A binder for this site has to solve two chemical problems at once. The surface is rich in aspartate and glutamate, which are costly to strip of water unless they find partners, yet it also exposes aromatic and aliphatic side chains that need nonpolar cover. The target is a Peptostreptococcus protein containing a type I restriction enzyme R protein N-terminal domain. All structures and effects on binding here are computed, not measured.

Target sequence: MSKELVKDRVVEYLIQELNVPEDMIEIDTPLDEYEEGVEGILDITVVAEDEDGCLLPLMVIKCIDDDIELDQSVVDANIDELELIDDTTHVGRMILTNGDQMMYTDWNGTEVDEDSDLPNYEKMLEEYKATEKEYLDYVAEHPEYEDEHEH

Starting binder, a 78-residue minibinder: RRFFRLPSDLTEEEIEELAEELLERNAERISSKSGGIDFEEVARRFLKRRLRNYPPAYVERIERKMRYRLFYRRPFSQ

Predicted complex (target, then binder):
């Protein structure tokens, strides 16, 4: 119940404050969709559609019950799962939250407006495009990876 | 087609050494809001995972962007 309430609050925030299109928010997505055989469920995933129509993860949010204070012991209890999520999806932006407090990690260096805590959807898309360009430029300079860049 | 991957051939020892070097270069961005949480350890774990999946030269292109933060904020409250 409390975790489901947290999920509802986060979804409302994504739509209302970060301008995420409702159809770009996934709930309870199995990790198996990203890598066959990997166990786990993504509580909330913000996605974007690429040029080929494939959905790509932009942000993953792990929710815990709203009565659990977010401290070191809670981080320790969740860190292995967060690592698995990042290793499986390579999303780069993750949140651990009880609906009131959050731990935010961002590997992609997404720009955030002054006085804002989180990037909005437009900023996440801008960063994705920049990261994709860097990846494609790297692959072009290193032909030994040609067969692997299709993912 | 959900993510980019460029498998690395680094040894575990090389990963450890490079991860520590990158953490030192980015210490300012990692420790800005501690809240009693060891963000350096969080960043170390994720960075080591990334170095297994990306060559060092590629990681260096993007590592200047790393951010690890704790917010005691109520952005999800109504």
């Amino acid at each position: 119940m409390s975790k489901e309430l947290v999920k509802d609050r986060v979804v409302e925030y994504l739509i209302q404050e970060l301008n995420v299109p409702e159809d770009m928010i996934e709930i309870d997505t199995p990790l198996d969709e990203y890598e066959e055989g990997v166990e786990g469920i993504l509580d909330i995933t913000v996605v974007a559609e690429d040029e080929d129509g494939c959905l790509l993860p932009l942000m993953v949010i792990k929710c815990i019950d709203d009565d659990i204070e977010l401290d070191q012991s809670v981080v320790d209890a969740n860190i292995d799962e967060l690592e698995l999520i990042d290793d499986t999806t390579h999303v780069g932006r993750m949140i651990l939250t009880n609906g009131d407090q959050m731990m935010y990690t961002d590997w992609n260096g997404t720009e955030v407006d002054e006085d804002s805590d989180l990037p909005n959807y437009e900023k996440m898309l801008e960063e994705y495009k920049a990261t994709e360009k860097e990846y494609l430029d790297y692959v072009a300079e290193h032909p030994e990876y040609e067969d692997e860049h299709e993912h | 087609r959900r993510f980019f991957r460029l498998p690395s051939d680094l040894t575990e020892e090389e990963i450890e050494e490079l991860a520590e070097e990158l953490l030192e270069r980015n210490a300012e961005r990692i420790s800005s809001k501690s809240g009693g949480i060891d963000f350096e350890e969080v960043a170390r774990r994720f960075l080591k995972r990334r170095l297994r999946n990306y060559p060092p030269a590629y990681v260096e292109r993007i590592e200047r962007k790393m951010r690890y933060r704790l917010f005691y904020r109520r952005p999800f409250s109504q």

F3V is predicted to render the binder neither more nor less potent. In the binder's N-terminal loop, F3 rests against target T89 and H90, and valine reaches both, so the ring seems dispensable in this arrangement. Binder R1, R2 and R5 gain contacts, while P75 leaves target Y13. The starting binder is kept.

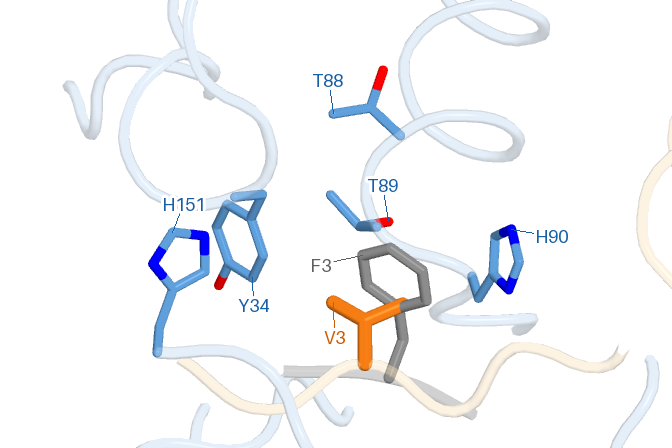
F3V near target T88, T89 and H90, with the old side chain gray, the new one orange and target residues blue. These views use one predicted model apiece and draw its polar contacts as dashes; the text follows the consensus of the predictions, so the two can differ.

The design with R50M and A57Y looks like a worse binder than the start in the model. R50, in the binder's second helix, forms a salt bridge with target D86 and lies against target W107; methionine holds neither. Y57, in the third helix, meets target Y138 more fully than alanine does, but binder Y58 and R61 lose that ring. Either substitution could be responsible, and both are dropped.

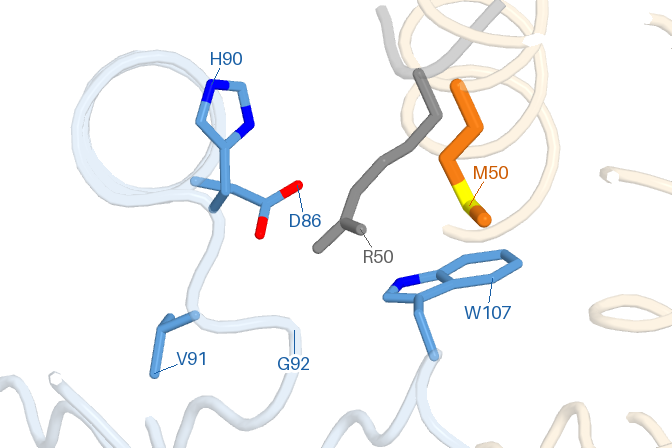
R50M with target D86, H90 and W107.

Together, L47I and F71Y presumably make the binder superior to the start in predicted binding. I47, in the second helix, keeps leucine's contact with target W107. Y71, in the binder's strand, preserves the backbone pairing with target M102 and the contact with Y104, and its hydroxyl-bearing ring also reaches target D117. Binder F3 now touches target Y128, T131 and E132. The credit cannot be divided, and the pair becomes the best design so far.

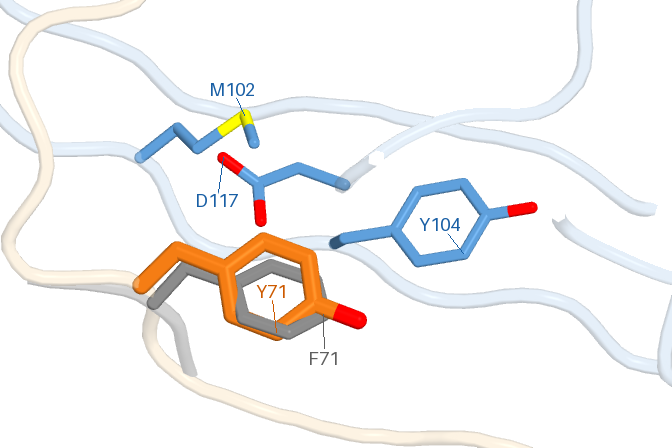
F71Y with target M102, Y104 and D117.

F3P may render the binder less potent than the best design so far, by the computed comparison. Proline leaves the helical patch of target Y128, T131, E132 and Y135 for T88, T89 and H90, and binder F4 loses its backbone hydrogen bond to target Y135. Valine was tolerated before F3 occupied this patch, so the cost may reflect the ring's new setting or proline's constrained backbone. F3 stays.

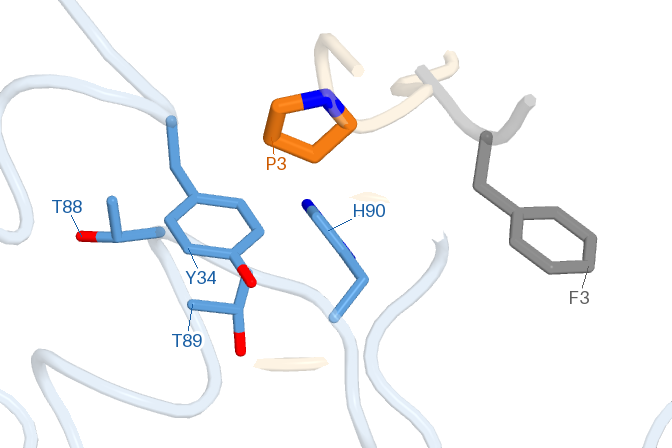
F3P with target Y34, T88, T89 and H90, the old binder overlaid on the new pose.

R50E renders the binder far less potent in the prediction. Glutamate still touches target W107, but it puts a negative charge beside target D86, where arginine made a salt bridge. Repulsion is the likely cause, although binder F3 and F4 also rearrange. Together with the methionine design, this argues for keeping a cation at position 50.

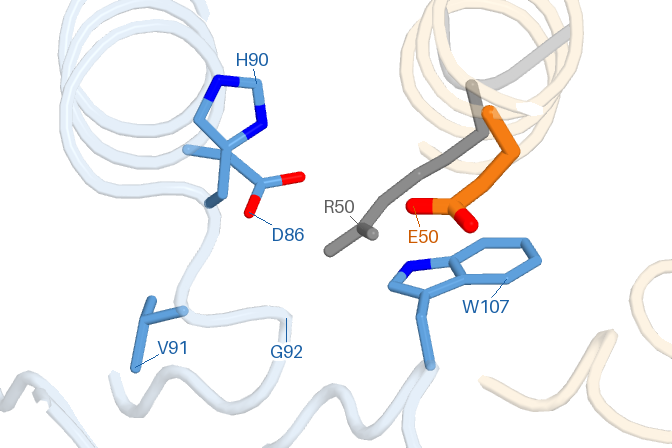
R50E with target D86, H90 and W107.

The design carrying I62M and Y68W is modelled as a worse binder than the best so far. M62, in the third helix, adds target T131 to isoleucine's contact with E134. W68, in the loop before the strand, adds target W107 to tyrosine's contact with T105. These gains do not explain the decline, and neither substitution is retained.

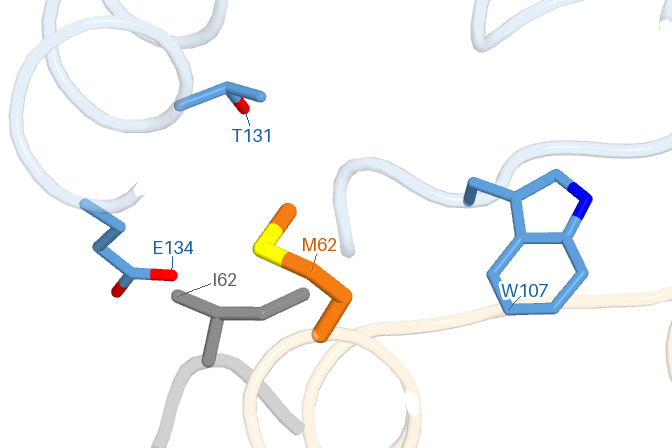
I62M with target W107, T131 and E134.

In predicted binding, L70E leaves the binder on par with the best design so far. This strand leucine touches the target's own L70, whereas glutamate only grazes target M102, and binder P75 loses target Y13. The leucine apparently contributes little in this pose, but with nothing gained it stays.

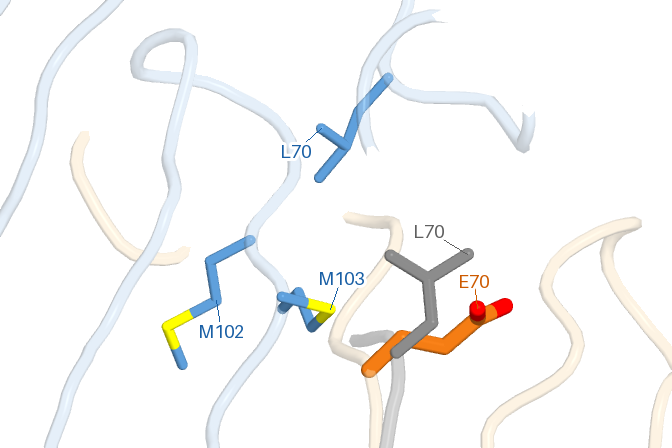
Binder L70E with target L70, M102 and M103.

L6F with R64F is expected to leave the binder equally potent. In the N-terminal loop, F6 keeps target Y138 and Y145 but gives up leucine's contacts with Y135 and V139. In the third helix, F64 settles against target T105 and W107, where arginine had only glancing contacts. The pose shifts, and binder R49 loses its salt bridge to target E83. Gains and losses may cancel, and the pair is set aside.

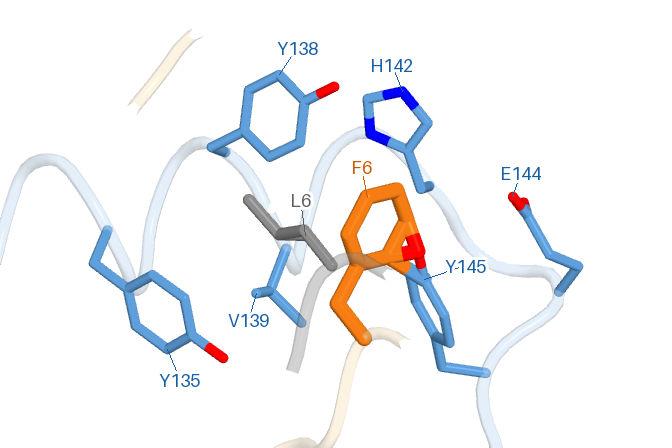
L6F with target Y135, Y138, V139 and Y145.

A57G and Y68D together lower the binder's predicted potency. Glycine, like alanine, only brushes target Y138, and aspartate still touches target T105. Binder L6 loses target V139, and I62 loses target E134. Glycine may loosen the third helix, or a new carboxylate may be unwelcome on this acidic target. Neither is carried forward.

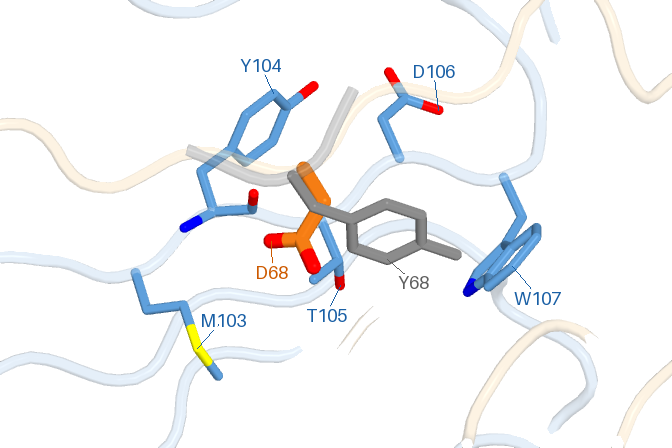
Y68D with target residues M103 through W107.

The G35N design looks like a better binder than the best so far in the calculation. Glycine, in the loop before the second helix, has no persistent target contact. Asparagine hydrogen-bonds to target E69 and to the backbone of target L70. A small neutral amide can serve both an acid and a backbone group, which probably explains the gain. This becomes the best design so far.

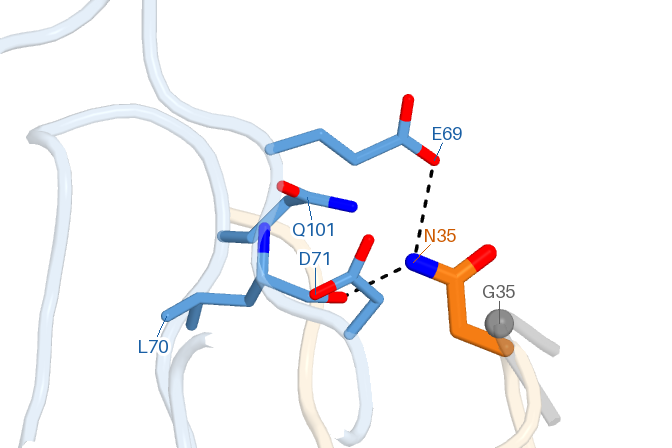
G35N with target E69, L70, D71 and Q101.

V42A presumably makes the binder far inferior to that design in modelled binding. Valine, in the second helix, touches target M103, while alanine touches target I79 instead. Binder N35 loses its hydrogen bonds, and I37 comes off target V75. The valine's bulk seems to seat the helix and so position the preceding loop, and it is kept.

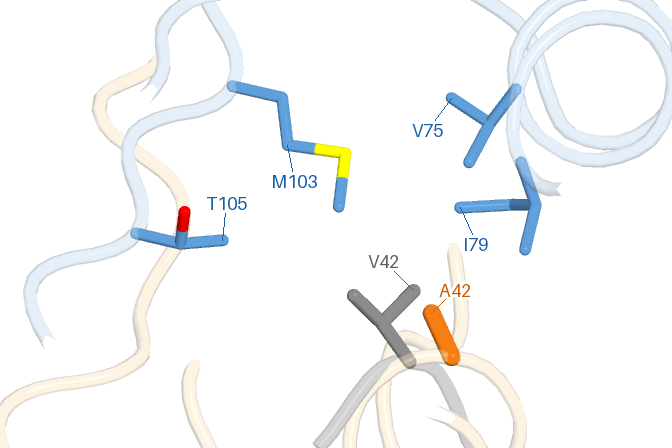
V42A with target V75, I79, M103 and T105.

F76Y may leave the binder just as potent as the best design so far, according to the model. Near the binder's C-terminus, phenylalanine touches target Y13, but tyrosine finds no lasting partner. New contacts from binder K65, Y68 and Y71 may compensate. F76 remains.

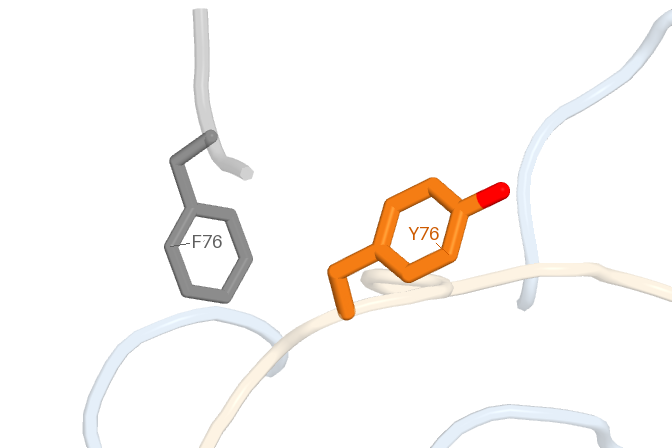
F76Y, the old binder overlaid on the new pose, with no target residue near enough to draw.

I37F and N53R together are predicted to render the binder far less potent. Before the change, loop residue I37 lies against target D71 and V75, and N53, in the second helix, hydrogen-bonds to target D87. Afterwards the complex cannot be placed reliably, so no new contacts can be read. Either larger side chain might disrupt the fit, and both are discarded.

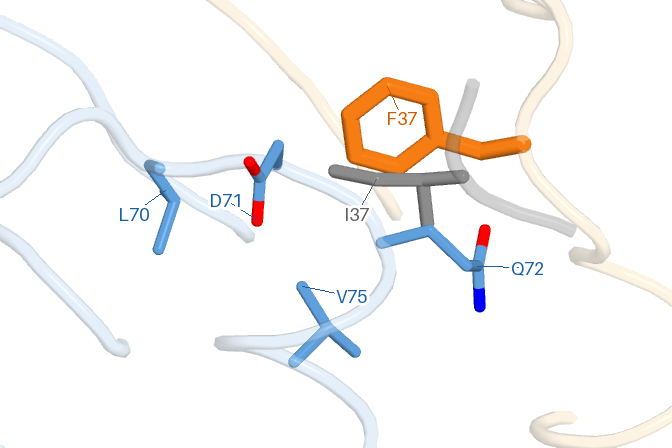
I37F with target L70, D71, Q72 and V75.

The design with R5K and Y72L looks, computationally, like a better binder than the best so far. K5, in the N-terminal loop, keeps the salt bridge to target D87 but not arginine's bridge to target E35. In the strand, tyrosine touches target Q101, whereas L72 meets target L70 and M103, and binder V42 loses M103. Leucine's more nonpolar surroundings are a plausible source of the gain, though it is not tested alone. Both enter the best design so far.

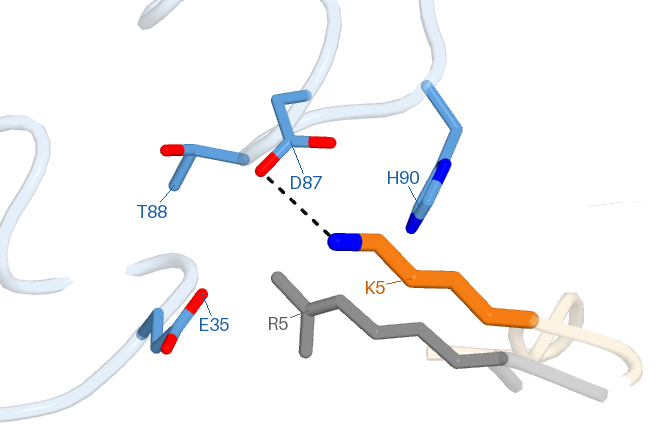
R5K with target E35, D87, T88 and H90.

L70V presumably makes the binder inferior to that design in computed binding. Binder L70 now spans target M103, T105 and W107, and the shorter valine reaches only T105. Binder R50 also loses a hydrogen bond to target N108, and Y71 leaves target D117. Glutamate was tolerated when this position faced other partners, so its importance seems to depend on how the strand sits. Leucine stays.

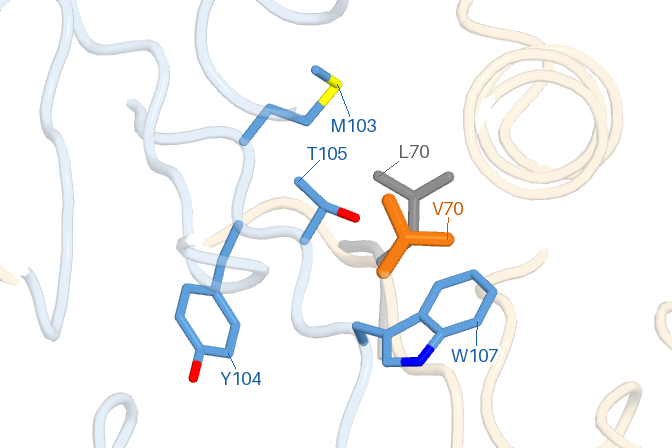
Binder L70V with target M103, Y104, T105 and W107.

R73I is expected to render the binder less potent than the best design so far. In the strand, R73 pairs its backbone with target M102 and forms a salt bridge with target D117. Isoleucine pairs with target D100 instead and touches Y13, G99 and M102, while binder A43 and F46 lose target W107. The charge may help hold the strand in register, and R73 is kept.

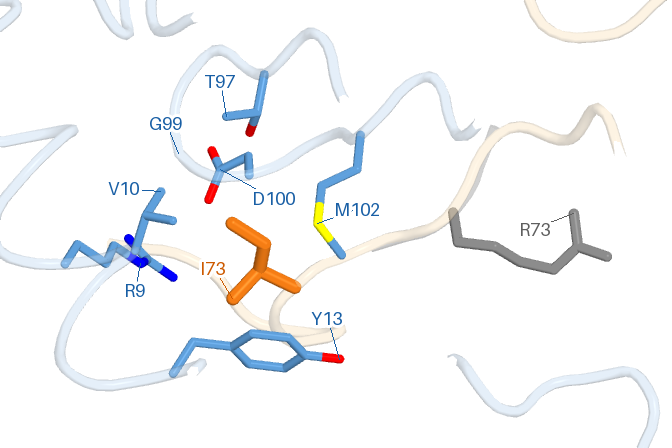
R73I with target Y13, G99, D100 and M102, the old binder overlaid on the new pose.

Combining M66I with R73I makes the binder far less potent in the prediction. Loop residue M66 has no stable contact, and isoleucine reaches target W107, but binder L70 loses that residue. I73 touches only target M102, without the backbone pairing or salt bridge. The larger drop than with R73I alone suggests that M66I adds a cost in this setting. Both are dropped.

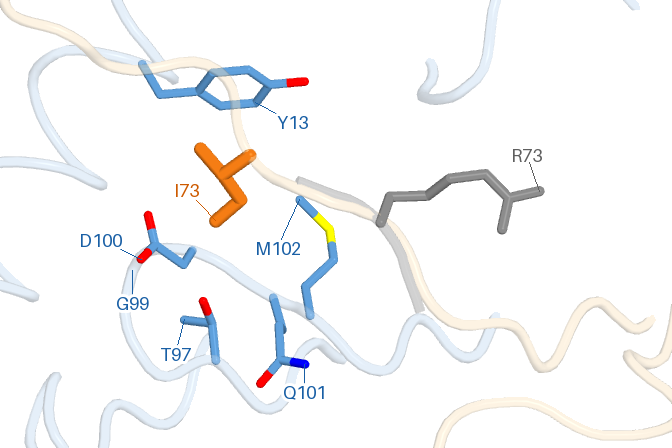
R73I in the M66I design with target Y13, D100, Q101 and M102, the old binder overlaid on the new pose.

The design with Y68F and L72I is computed to be a worse binder than the best so far. F68 keeps tyrosine's contact with target W107, but I72 trades target L70 and M103 for M102. Binder N35 loses its bond to target E69, and A43 and F46 leave W107. Either isoleucine's branching or the missing hydroxyl could be at fault, and neither is adopted.

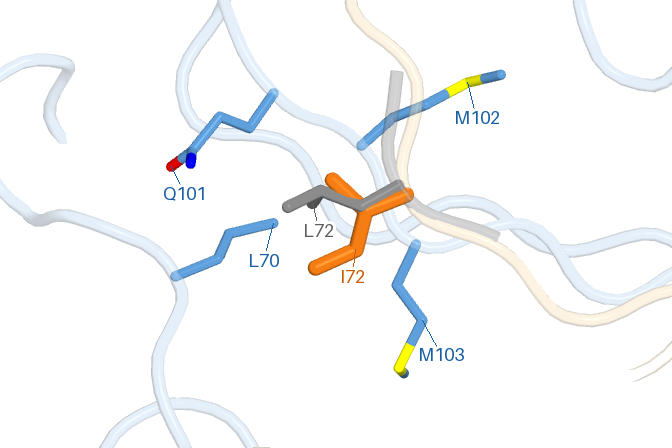
L72I with target L70, Q101, M102 and M103.

R2N with N35Y presumably makes the binder far inferior in predicted binding. In the N-terminal loop, R2 forms salt bridges with target D50 and E132, whereas asparagine keeps only a contact with target L56. Y35 loses the hydrogen bonds to target E69 and L70 and finds no replacement. Both polar anchors disappear together, so their shares are unknown, and the design is not kept.

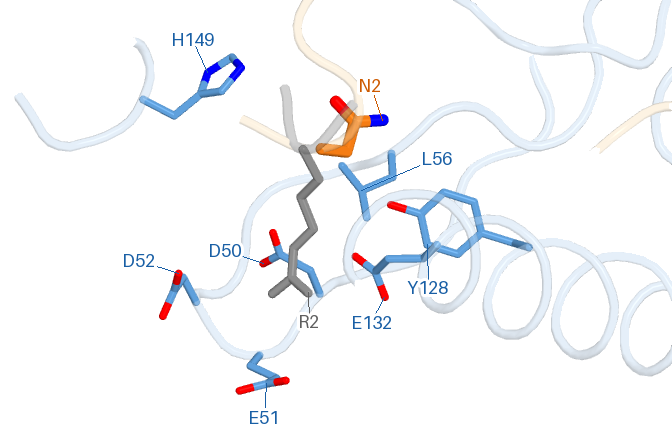
R2N with target D50, L56, Y128 and E132.

The best design overall carries R5K, G35N, L47I, F71Y and Y72L. It is predicted to bind far better than the start, with a confidently modelled interface.

Final binder: RRFFKLPSDLTEEEIEELAEELLERNAERISSKSNGIDFEEVARRFIKRRLRNYPPAYVERIERKMRYRLYLRRPFSQ

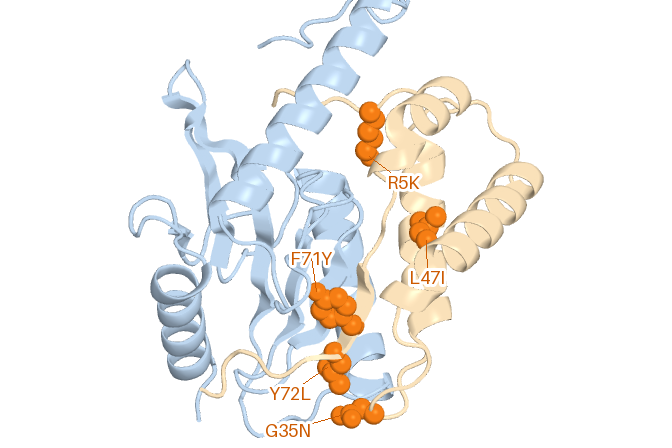
The whole final complex, with the target pale blue, the binder pale orange and side chains that differ from the start as orange spheres.

The predictions favor a binder that answers the target's acids with positive charge. The best evidence is for binder R50 at target D86 and R73 at target D117. Binder R2, K5, R45, R49, R61, K65 and R74 form further salt bridges whose individual worth is untested. At position 35, the predictions favor a small amide that can hydrogen-bond to target E69 and the adjacent backbone.

Between these polar anchors, they favor closely fitted nonpolar side chains. Binder F46, I47, L70 and L72 cover the patch around target M94, M103 and W107, with valine preferred to alanine at nearby position 42. Binder R69, Y71 and R73 pair their backbones with the target strand from M102 to D106, and F3, F4, L6 and Y58 cover the helix bearing target Y135 and Y138.

The changes to avoid, on these predictions, are an acid facing target D86, isoleucine at binder position 73, proline at 3, and shorter branched or small side chains such as valine at 70 and alanine at 42. Extra bulk deserves caution too, since larger residues can add contacts without improving predicted binding.